Student: The target is the ATP synthase epsilon chain from Candidatus Uhrbacteria, possibly just one domain of it, and the design is a 67-residue minibinder.

Target: MPLHFKLVTPERILFEEDASSVTLPTSEGEITILPKHVPLVAALKPGVAELTRADGATEDIAVSGGFIQVMEGDRVTVLADTAERGEELTMETIEKAKKHAEELMRQKKFAGDASFAEAAAALERELARYKTVVRHRARKGLPVLDRANLPKSKNEV

Starting design: MSRRERRERRREEREEAELLKDIFGSIIRLLRILLAVAERRGGSEEQIRELKDFIEFHKRARAAVRP

This is the structural model for those sequences.
């Protein structure tokens, strides 16, 4: 029987696939989960999870943190809060950049600059494009767009 | 999921990754225009710093996109 792997947030399933094994970065070291693994809970460390399918193909999934649950019935769930946080932070950062540009346009020294106004308006279009991708994935039940390690904040300390 | 459905899903994932890279690339270009104007028009150090931080964030986001 294959493992049933899910990468989830409290709100939805980000990624779901059957696998022959999953290798996960944990706070206690890298672990490999095979079918019939005993139940466990572990803290997920930033890194790369490797999912191996029955045909031997591998898929690398970037993770930023969360928790791993191995349950009876060959179920492995990663409870990710960084994946959802990365998506939200990306939207927030585009919106902040747009608002920043709008605030600058109200200042006399920037007012009337056509290149500035055009660039600021175009950021709104790119935000709409990004939201459309996110909405489309959610409608299809696909994983959230931060399968890669997106930054946790604009100004990492 | 059938083999055909898996192949189609992988194609869709590649197309979507290309779209995301394009979106982030466009955002980076637009932010660079805003930064150039802010520098030319005497934007404050804070205003310029924020634009640079936005650029760096989106560069990292673009580099992190995978099919």
């Amino acid at each position: 029987m294959p493992l049933h792997f899910k990468l989830v947030t409290p709100e939805r399933i980000l990624f779901e696939e059957d696998a022959s094994s999953v290798t996960l970065p944990t706070s206690e070291g890298e672990i490999t989960i095979l079918p019939k693994h005993v139940p466990l809970v572990a803290a997920l460390k930033p890194g790369v999870a490797e999912l191996t399918r029955a045909d031997g193909a591998t898929e690398d999934i970037a993770v930023s943190g969360g928790f791993i649950q191995v349950m009876e019935g060959d179920r492995v769930t990663v409870l990710a809060d960084t994946a959802e946080r990365g998506e939200e932070l990306t939207m927030e950062t585009i919106e902040k950049a747009k608002k920043h540009a709008e605030e600058l346009m109200r200042q006399k020294k920037f007012a009337g600059d056509a290149s500035f106004a055009e660039a600021a308006a175009a950021l709104e279009r790119e935000l709409a494009r990004y939201k459309t991708v996110v909405r489309h994935r959610a409608r299809k039940g696909l994983p959230v767009l931060d399968r890669a390690n997106l930054p946790k904040s604009k100004n990492e300390v | 999921m059938s083999r055909r459905e898996r192949r189609e899903r992988r194609r869709e994932e590649r197309e979507e990754a290309e779209l995301l890279k394009d979106i982030f690339g466009s955002i980076i270009r637009l932010l660079r225009i805003l930064l150039a104007v802010a520098e030319r028009r005497g934007g404050s150090e804070e205003q310029i710093r924020e634009l640079k931080d936005f650029i760096e964030f989106h560069k990292r986001a673009r580099a992190a996109v995978r099919p």

How does the design sit?

Tutor: It lays two helices against a helical region of the target. The first runs along the target's Arg137, Tyr130, Leu123 and Phe116, and after a short loop the second returns past the target's His100 and Thr93. All structures here are computed, and the binding verdicts come from assessing those predicted interfaces, with nothing measured. Each trial modifies the best design so far, the incumbent, and is compared with it.

Student: The first trial pairs I23K with A64V. The binder's Ile23 rests on the target's Arg129 and Tyr130, and its Ala64 on the target's Ala148 and Asn149. What happens?

Tutor: The model rates the pair far less likely to bind and cannot place the binder reliably. Lysine beside an arginine may be repelled, or valine may crowd its neighbours, but the two effects cannot be separated.

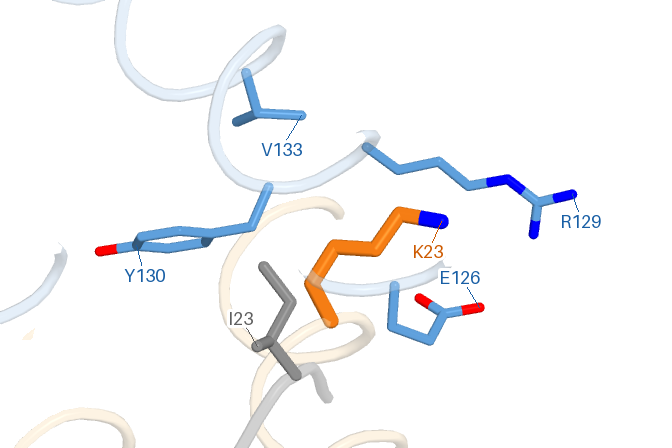
I23K near the target's Arg129 and Tyr130, with the old side chain gray, the new one orange and target residues blue. Dashes in these pictures mark polar contacts in a single prediction; the text follows the consensus of the predictions, so the two can differ.

Student: What about Q47D? In the second helix, Gln47 lies against the target's His100 and Leu104 and hydrogen-bonds to its Gln107 and, through backbone, His100.

Tutor: This is more likely to bind, by the model, and becomes the incumbent. Asp47 keeps the same contacts, so they don't explain the gain. A short, acidic side chain may suit the start of a helix.

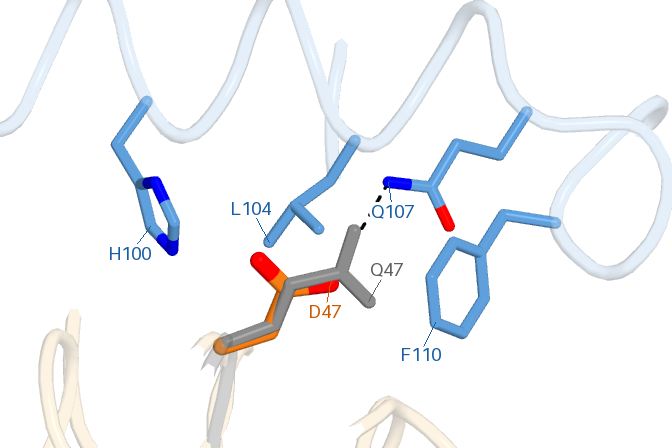
Q47D beside the target's His100, Leu104 and Gln107.

Student: Next come L34D and G42Q together. Leu34 touches the target's Phe116 and Ala119, while Gly42, in the loop, makes a backbone hydrogen bond to the target's Lys109.

Tutor: Predicted binding becomes far less likely, and no dependable pose emerges. A charge against that nonpolar patch could be costly, or the turn could need glycine's flexibility.

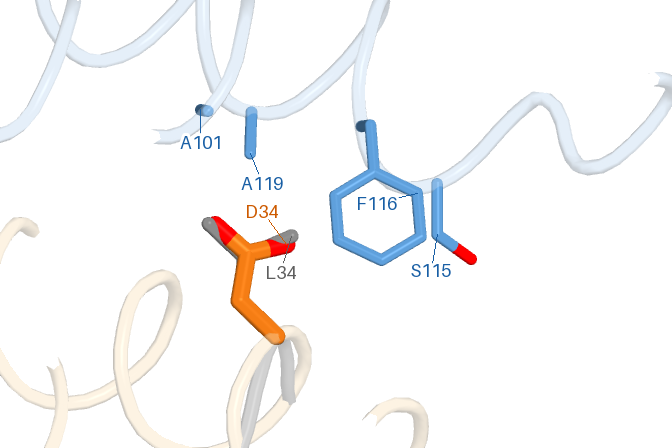
L34D, laid onto the earlier pose, near the target's Phe116 and Ala119.

Student: And I23L, where isoleucine meets the target's Arg129 and Tyr130?

Tutor: By the model, it is far less likely to bind. Leu23 touches the same partners, so the contacts offer no explanation. Leucine is similarly hydrophobic but branches farther from the backbone, which suggests that exact shape matters here.

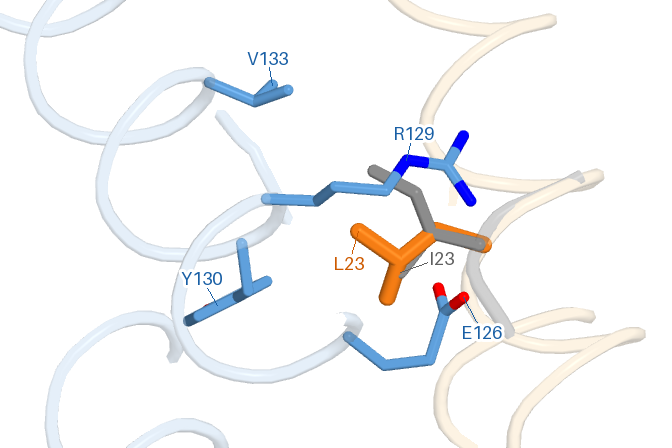
I23L against the target's Arg129 and Tyr130.

Student: R49Q changes a second-helix arginine with no consistent target contact. How does it fare?

Tutor: The model finds it more likely to bind, and it is carried forward. Gln49 has no regular partner either. Shedding a positive charge might help against a target surface rich in lysine and arginine, though that is conjecture.

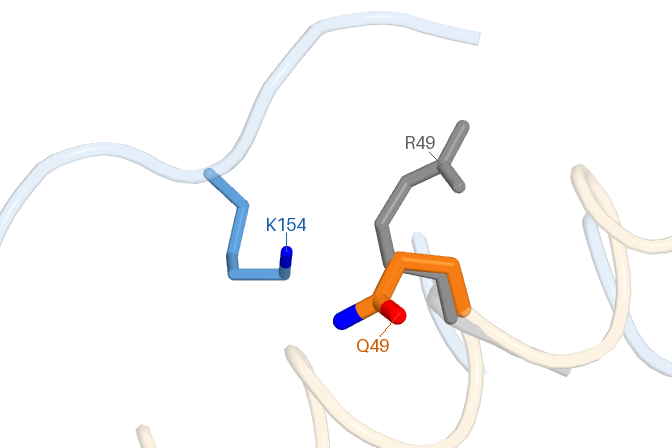
R49Q with the target's Lys154.

Student: In the loop, Ser44 just grazes the target's Lys109. What does S44W do?

Tutor: It leaves the design far less likely to bind in the prediction. Trp44 settles on the target's Leu104 and Lys109, but other contacts rearrange, and the binder's Ala38 loses the target's Phe110. The bulky ring may disturb how the loop seats the helices.

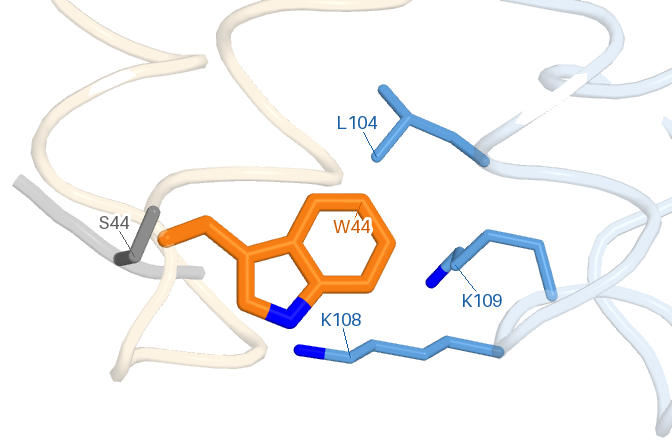
S44W near the target's Leu104, Lys108 and Lys109.

Student: Then R60I, in the second helix, where Arg60 only brushes the target's Asn149, Leu150 and Pro151?

Tutor: That one is less likely to bind, by the model. Ile60 finds no lasting partner, and the binder's Asp47 loses hydrogen bonds to the target's His100 and Gln107. An exposed hydrophobic side chain may be a poor trade for helix-friendly arginine.

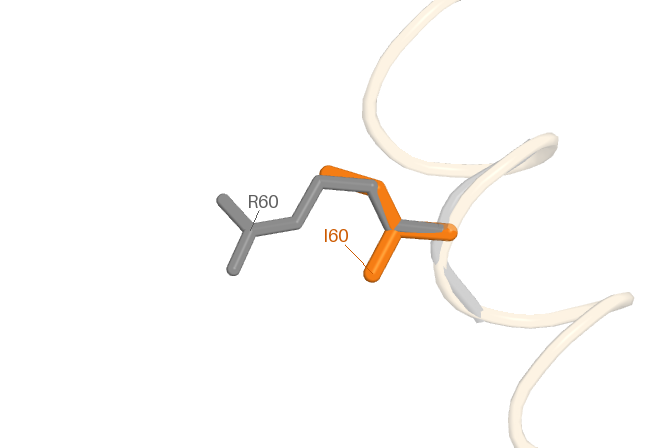
R60I, with the old binder laid onto the new pose and no target residue near enough to draw.

Student: L34A shortens a leucine that now touches the target's Ser115, Phe116 and Ala119.

Tutor: The modelled likelihood of binding is about the same, so the incumbent stays. Of those partners, Ala34 retains just Phe116. Leucine's bulk seems dispensable here, although new contacts elsewhere, such as the binder's Arg66 with the target's Val144, may compensate.

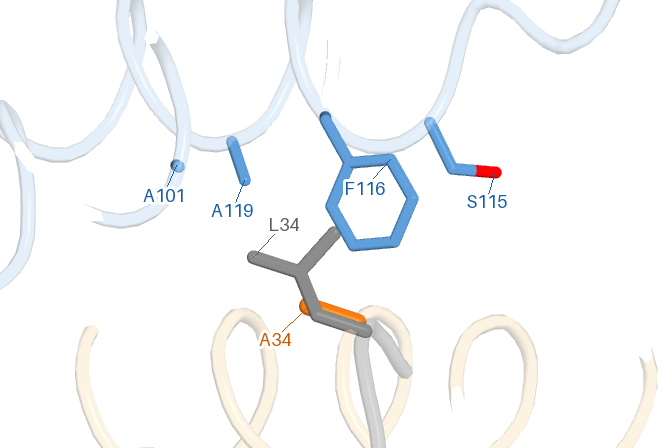
L34A beside the target's Ser115, Phe116 and Ala119.

Student: How about F57L? In the second helix, Phe57 spans the target's Leu89, Thr90, Thr93, Pro151 and Lys154.

Tutor: Binding is less likely, according to the model. Leu57 reaches only Thr93. A broad aromatic ring probably covers this surface in a way that leucine cannot.

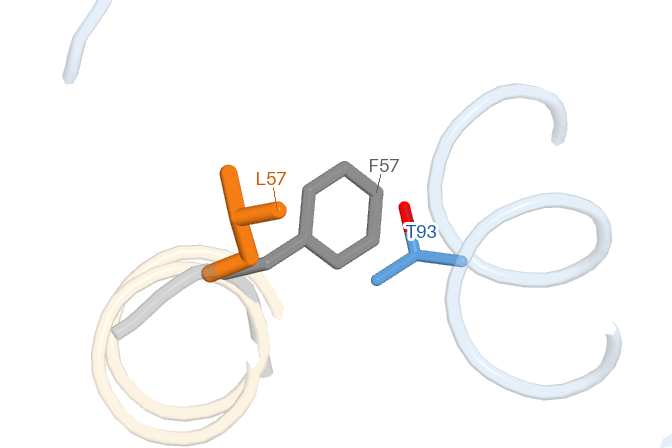
F57L by the target's Thr93, with the old binder laid onto the new pose.

Student: Its neighbour His58 leans on the target's Ile94. What comes of H58F?

Tutor: A design more likely to bind, by the model, and a new incumbent. Phe58 contacts both Thr93 and Ile94. Replacing a polar ring with a nonpolar one plausibly gives a better match to those hydrocarbon groups.

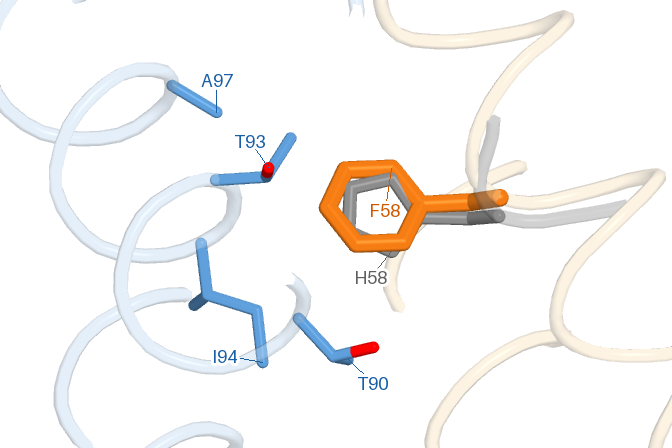
H58F near the target's Thr93 and Ile94.

Student: Now L34Q. In this incumbent, Leu34 touches the target's Ala101, Ser115, Phe116 and Ala119.

Tutor: The model considers it about as likely to bind, and it is not kept. Gln34 holds only Phe116, while the binder's Leu30 and Ile33 pick up the target's Ala119. As with alanine, other contacts may make up the difference.

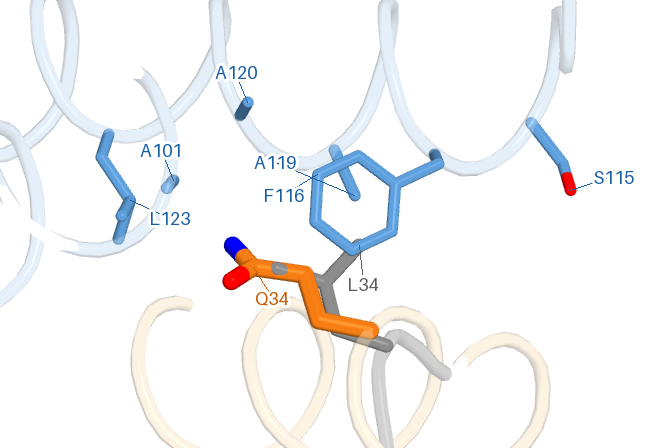
L34Q among the target's Ala101, Ser115, Phe116 and Ala119.

Student: Asp22 forms a salt bridge with the target's Arg129. Does D22E change anything?

Tutor: The predicted chance of binding is essentially unchanged, and Asp22 stays. Glu22 makes the same bridge, presumably because a flexible arginine can meet either acid.

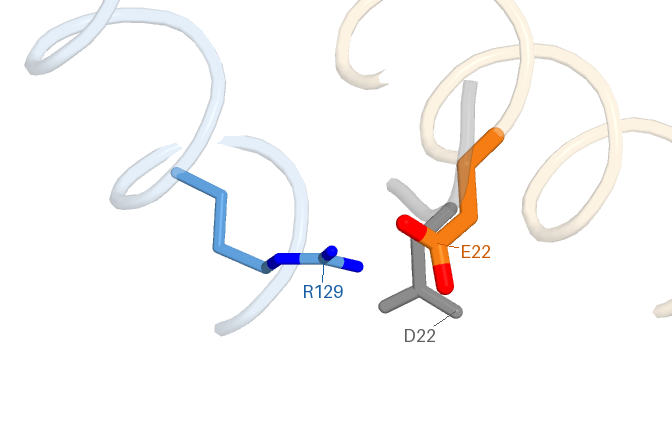
D22E opposite the target's Arg129.

Student: And R66N, near the binder's end, where arginine has a glancing contact with the target's Asp146?

Tutor: It is neither more nor less likely to bind, by the model, so the incumbent stands. Asn66 has no stable partner, suggesting that the old contact contributes little.

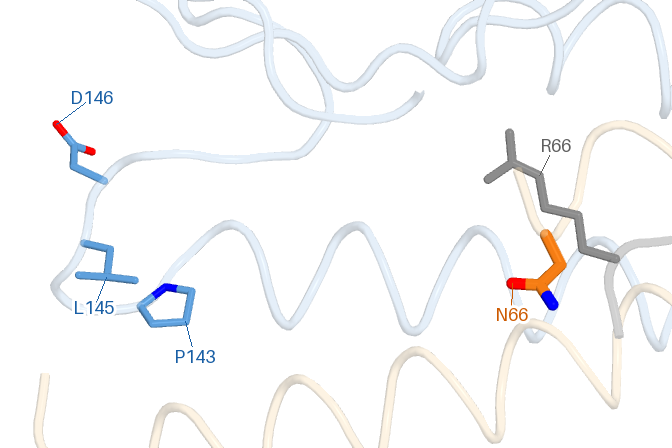
R66N near the target's Pro143, Leu145 and Asp146.

Student: The next trial combines L34Q with R41K. Leu34 still sits by the target's Phe116 and its neighbours, while Arg41 lies on the target's Phe110 and Asp113, forming a salt bridge with the latter.

Tutor: Together they are more likely to bind in the model, and both enter the incumbent. Gln34 again keeps Phe116. Lys41 gives up Phe110 but preserves the bridge, and it gains packing and a backbone hydrogen bond with the target's Lys109. Since L34Q alone makes little difference on the same incumbent, R41K probably supplies the gain, though it may depend on Gln34.

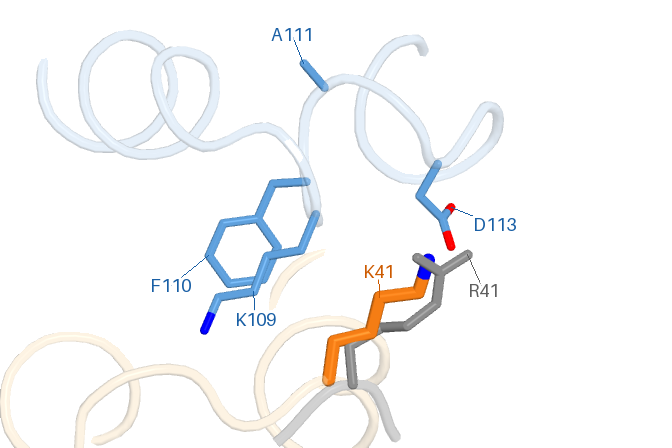
R41K beside the target's Lys109, Phe110 and Asp113.

Student: What about I23E with I33Y? Ile23 remains on the target's Arg129 and Tyr130, and Ile33 touches the target's Ser115 and Ala119.

Tutor: The model judges this far less likely to bind and yields no trustworthy pose. Glutamate might spoil the fit against Tyr130, or tyrosine might be too large at 33. Every variant replacing Ile23 fares badly, but only I23L isolates that position.

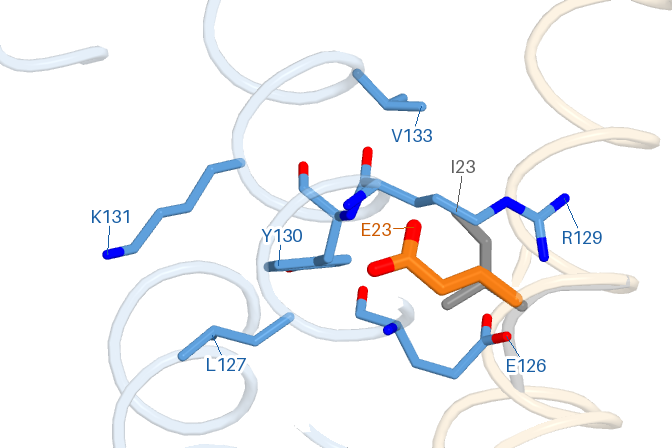
I23E, laid onto the earlier pose, near the target's Glu126, Arg129 and Tyr130.

Student: V37W enlarges a valine that sits against the target's Phe110, Asp113 and Phe116.

Tutor: It comes out less likely to bind, by the model. Trp37 keeps those partners and adds a hydrogen bond to Asp113, but the binder's Leu30 and Ile33 lose the target's Ala119, and Ile33 also loses Ser115. The larger ring may lever that stretch of helix away.

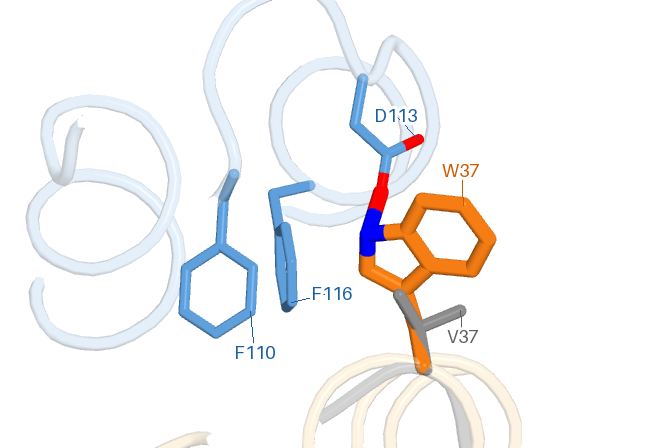
V37W by the target's Phe110, Asp113 and Phe116, with the old binder laid onto the new pose.

Student: And G43Q, at a loop glycine that skims the target's Lys109 and Phe110?

Tutor: The model again makes binding less likely. Gln43 contacts the target's Leu104 and Phe110 and hydrogen-bonds to Lys109, but the binder's Gly42 loses its backbone bond to that lysine. The new side chain may cost the turn its preferred shape.

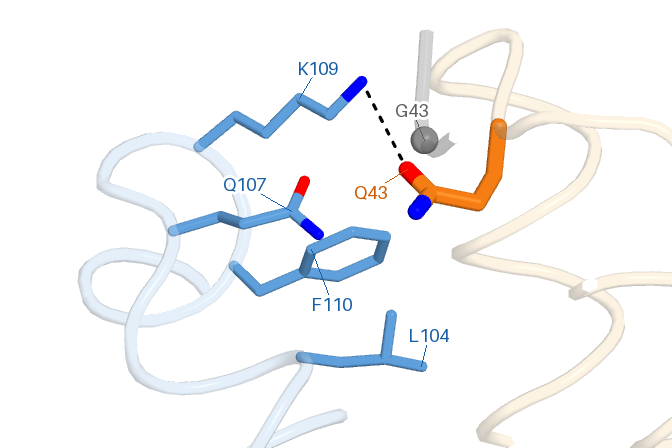
G43Q near the target's Leu104, Lys109 and Phe110.

Student: Which design is best overall?

Tutor: The one carrying L34Q, R41K, Q47D, R49Q and H58F. By the model, it is far more likely to bind than the start, and its interface is predicted with confidence.

Final design: MSRRERRERRREEREEAELLKDIFGSIIRLLRIQLAVAERKGGSEEDIQELKDFIEFFKRARAAVRP

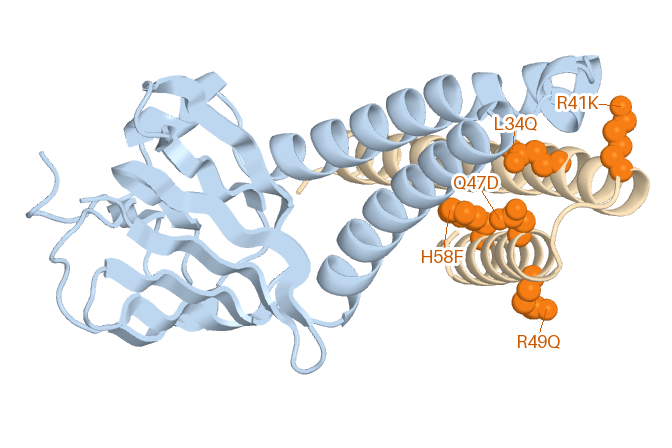
The final complex, with the target pale blue, the binder pale orange and side chains that differ from the start as orange spheres.

Student: So what does this target want from a binder?

Tutor: The predictions favor a closely fitted hydrophobic face. On the binder's first helix, that means isoleucine at 23 against the target's Arg129 and Tyr130, and a compact residue such as valine at 37 by the target's Phe116. On the second, they favor phenylalanines at 57 and 58 around the target's Thr93. The binder's Leu20, Phe24, Ile27, Leu30 and Phe54 fill out this face, though no trial tests them.

Around it, they favor an acid at binder position 22 for the target's Arg129, lysine at 41 for the target's Asp113, aspartate at 47 by the target's His100, and glutamine at 49. Position 34 accepts leucine, alanine or glutamine, and 66 seems to matter little. The predictions argue against reshaping Ile23, shrinking Phe57, putting isoleucine at 60, or adding bulk at 37, 43 or 44, where new contacts come with losses elsewhere.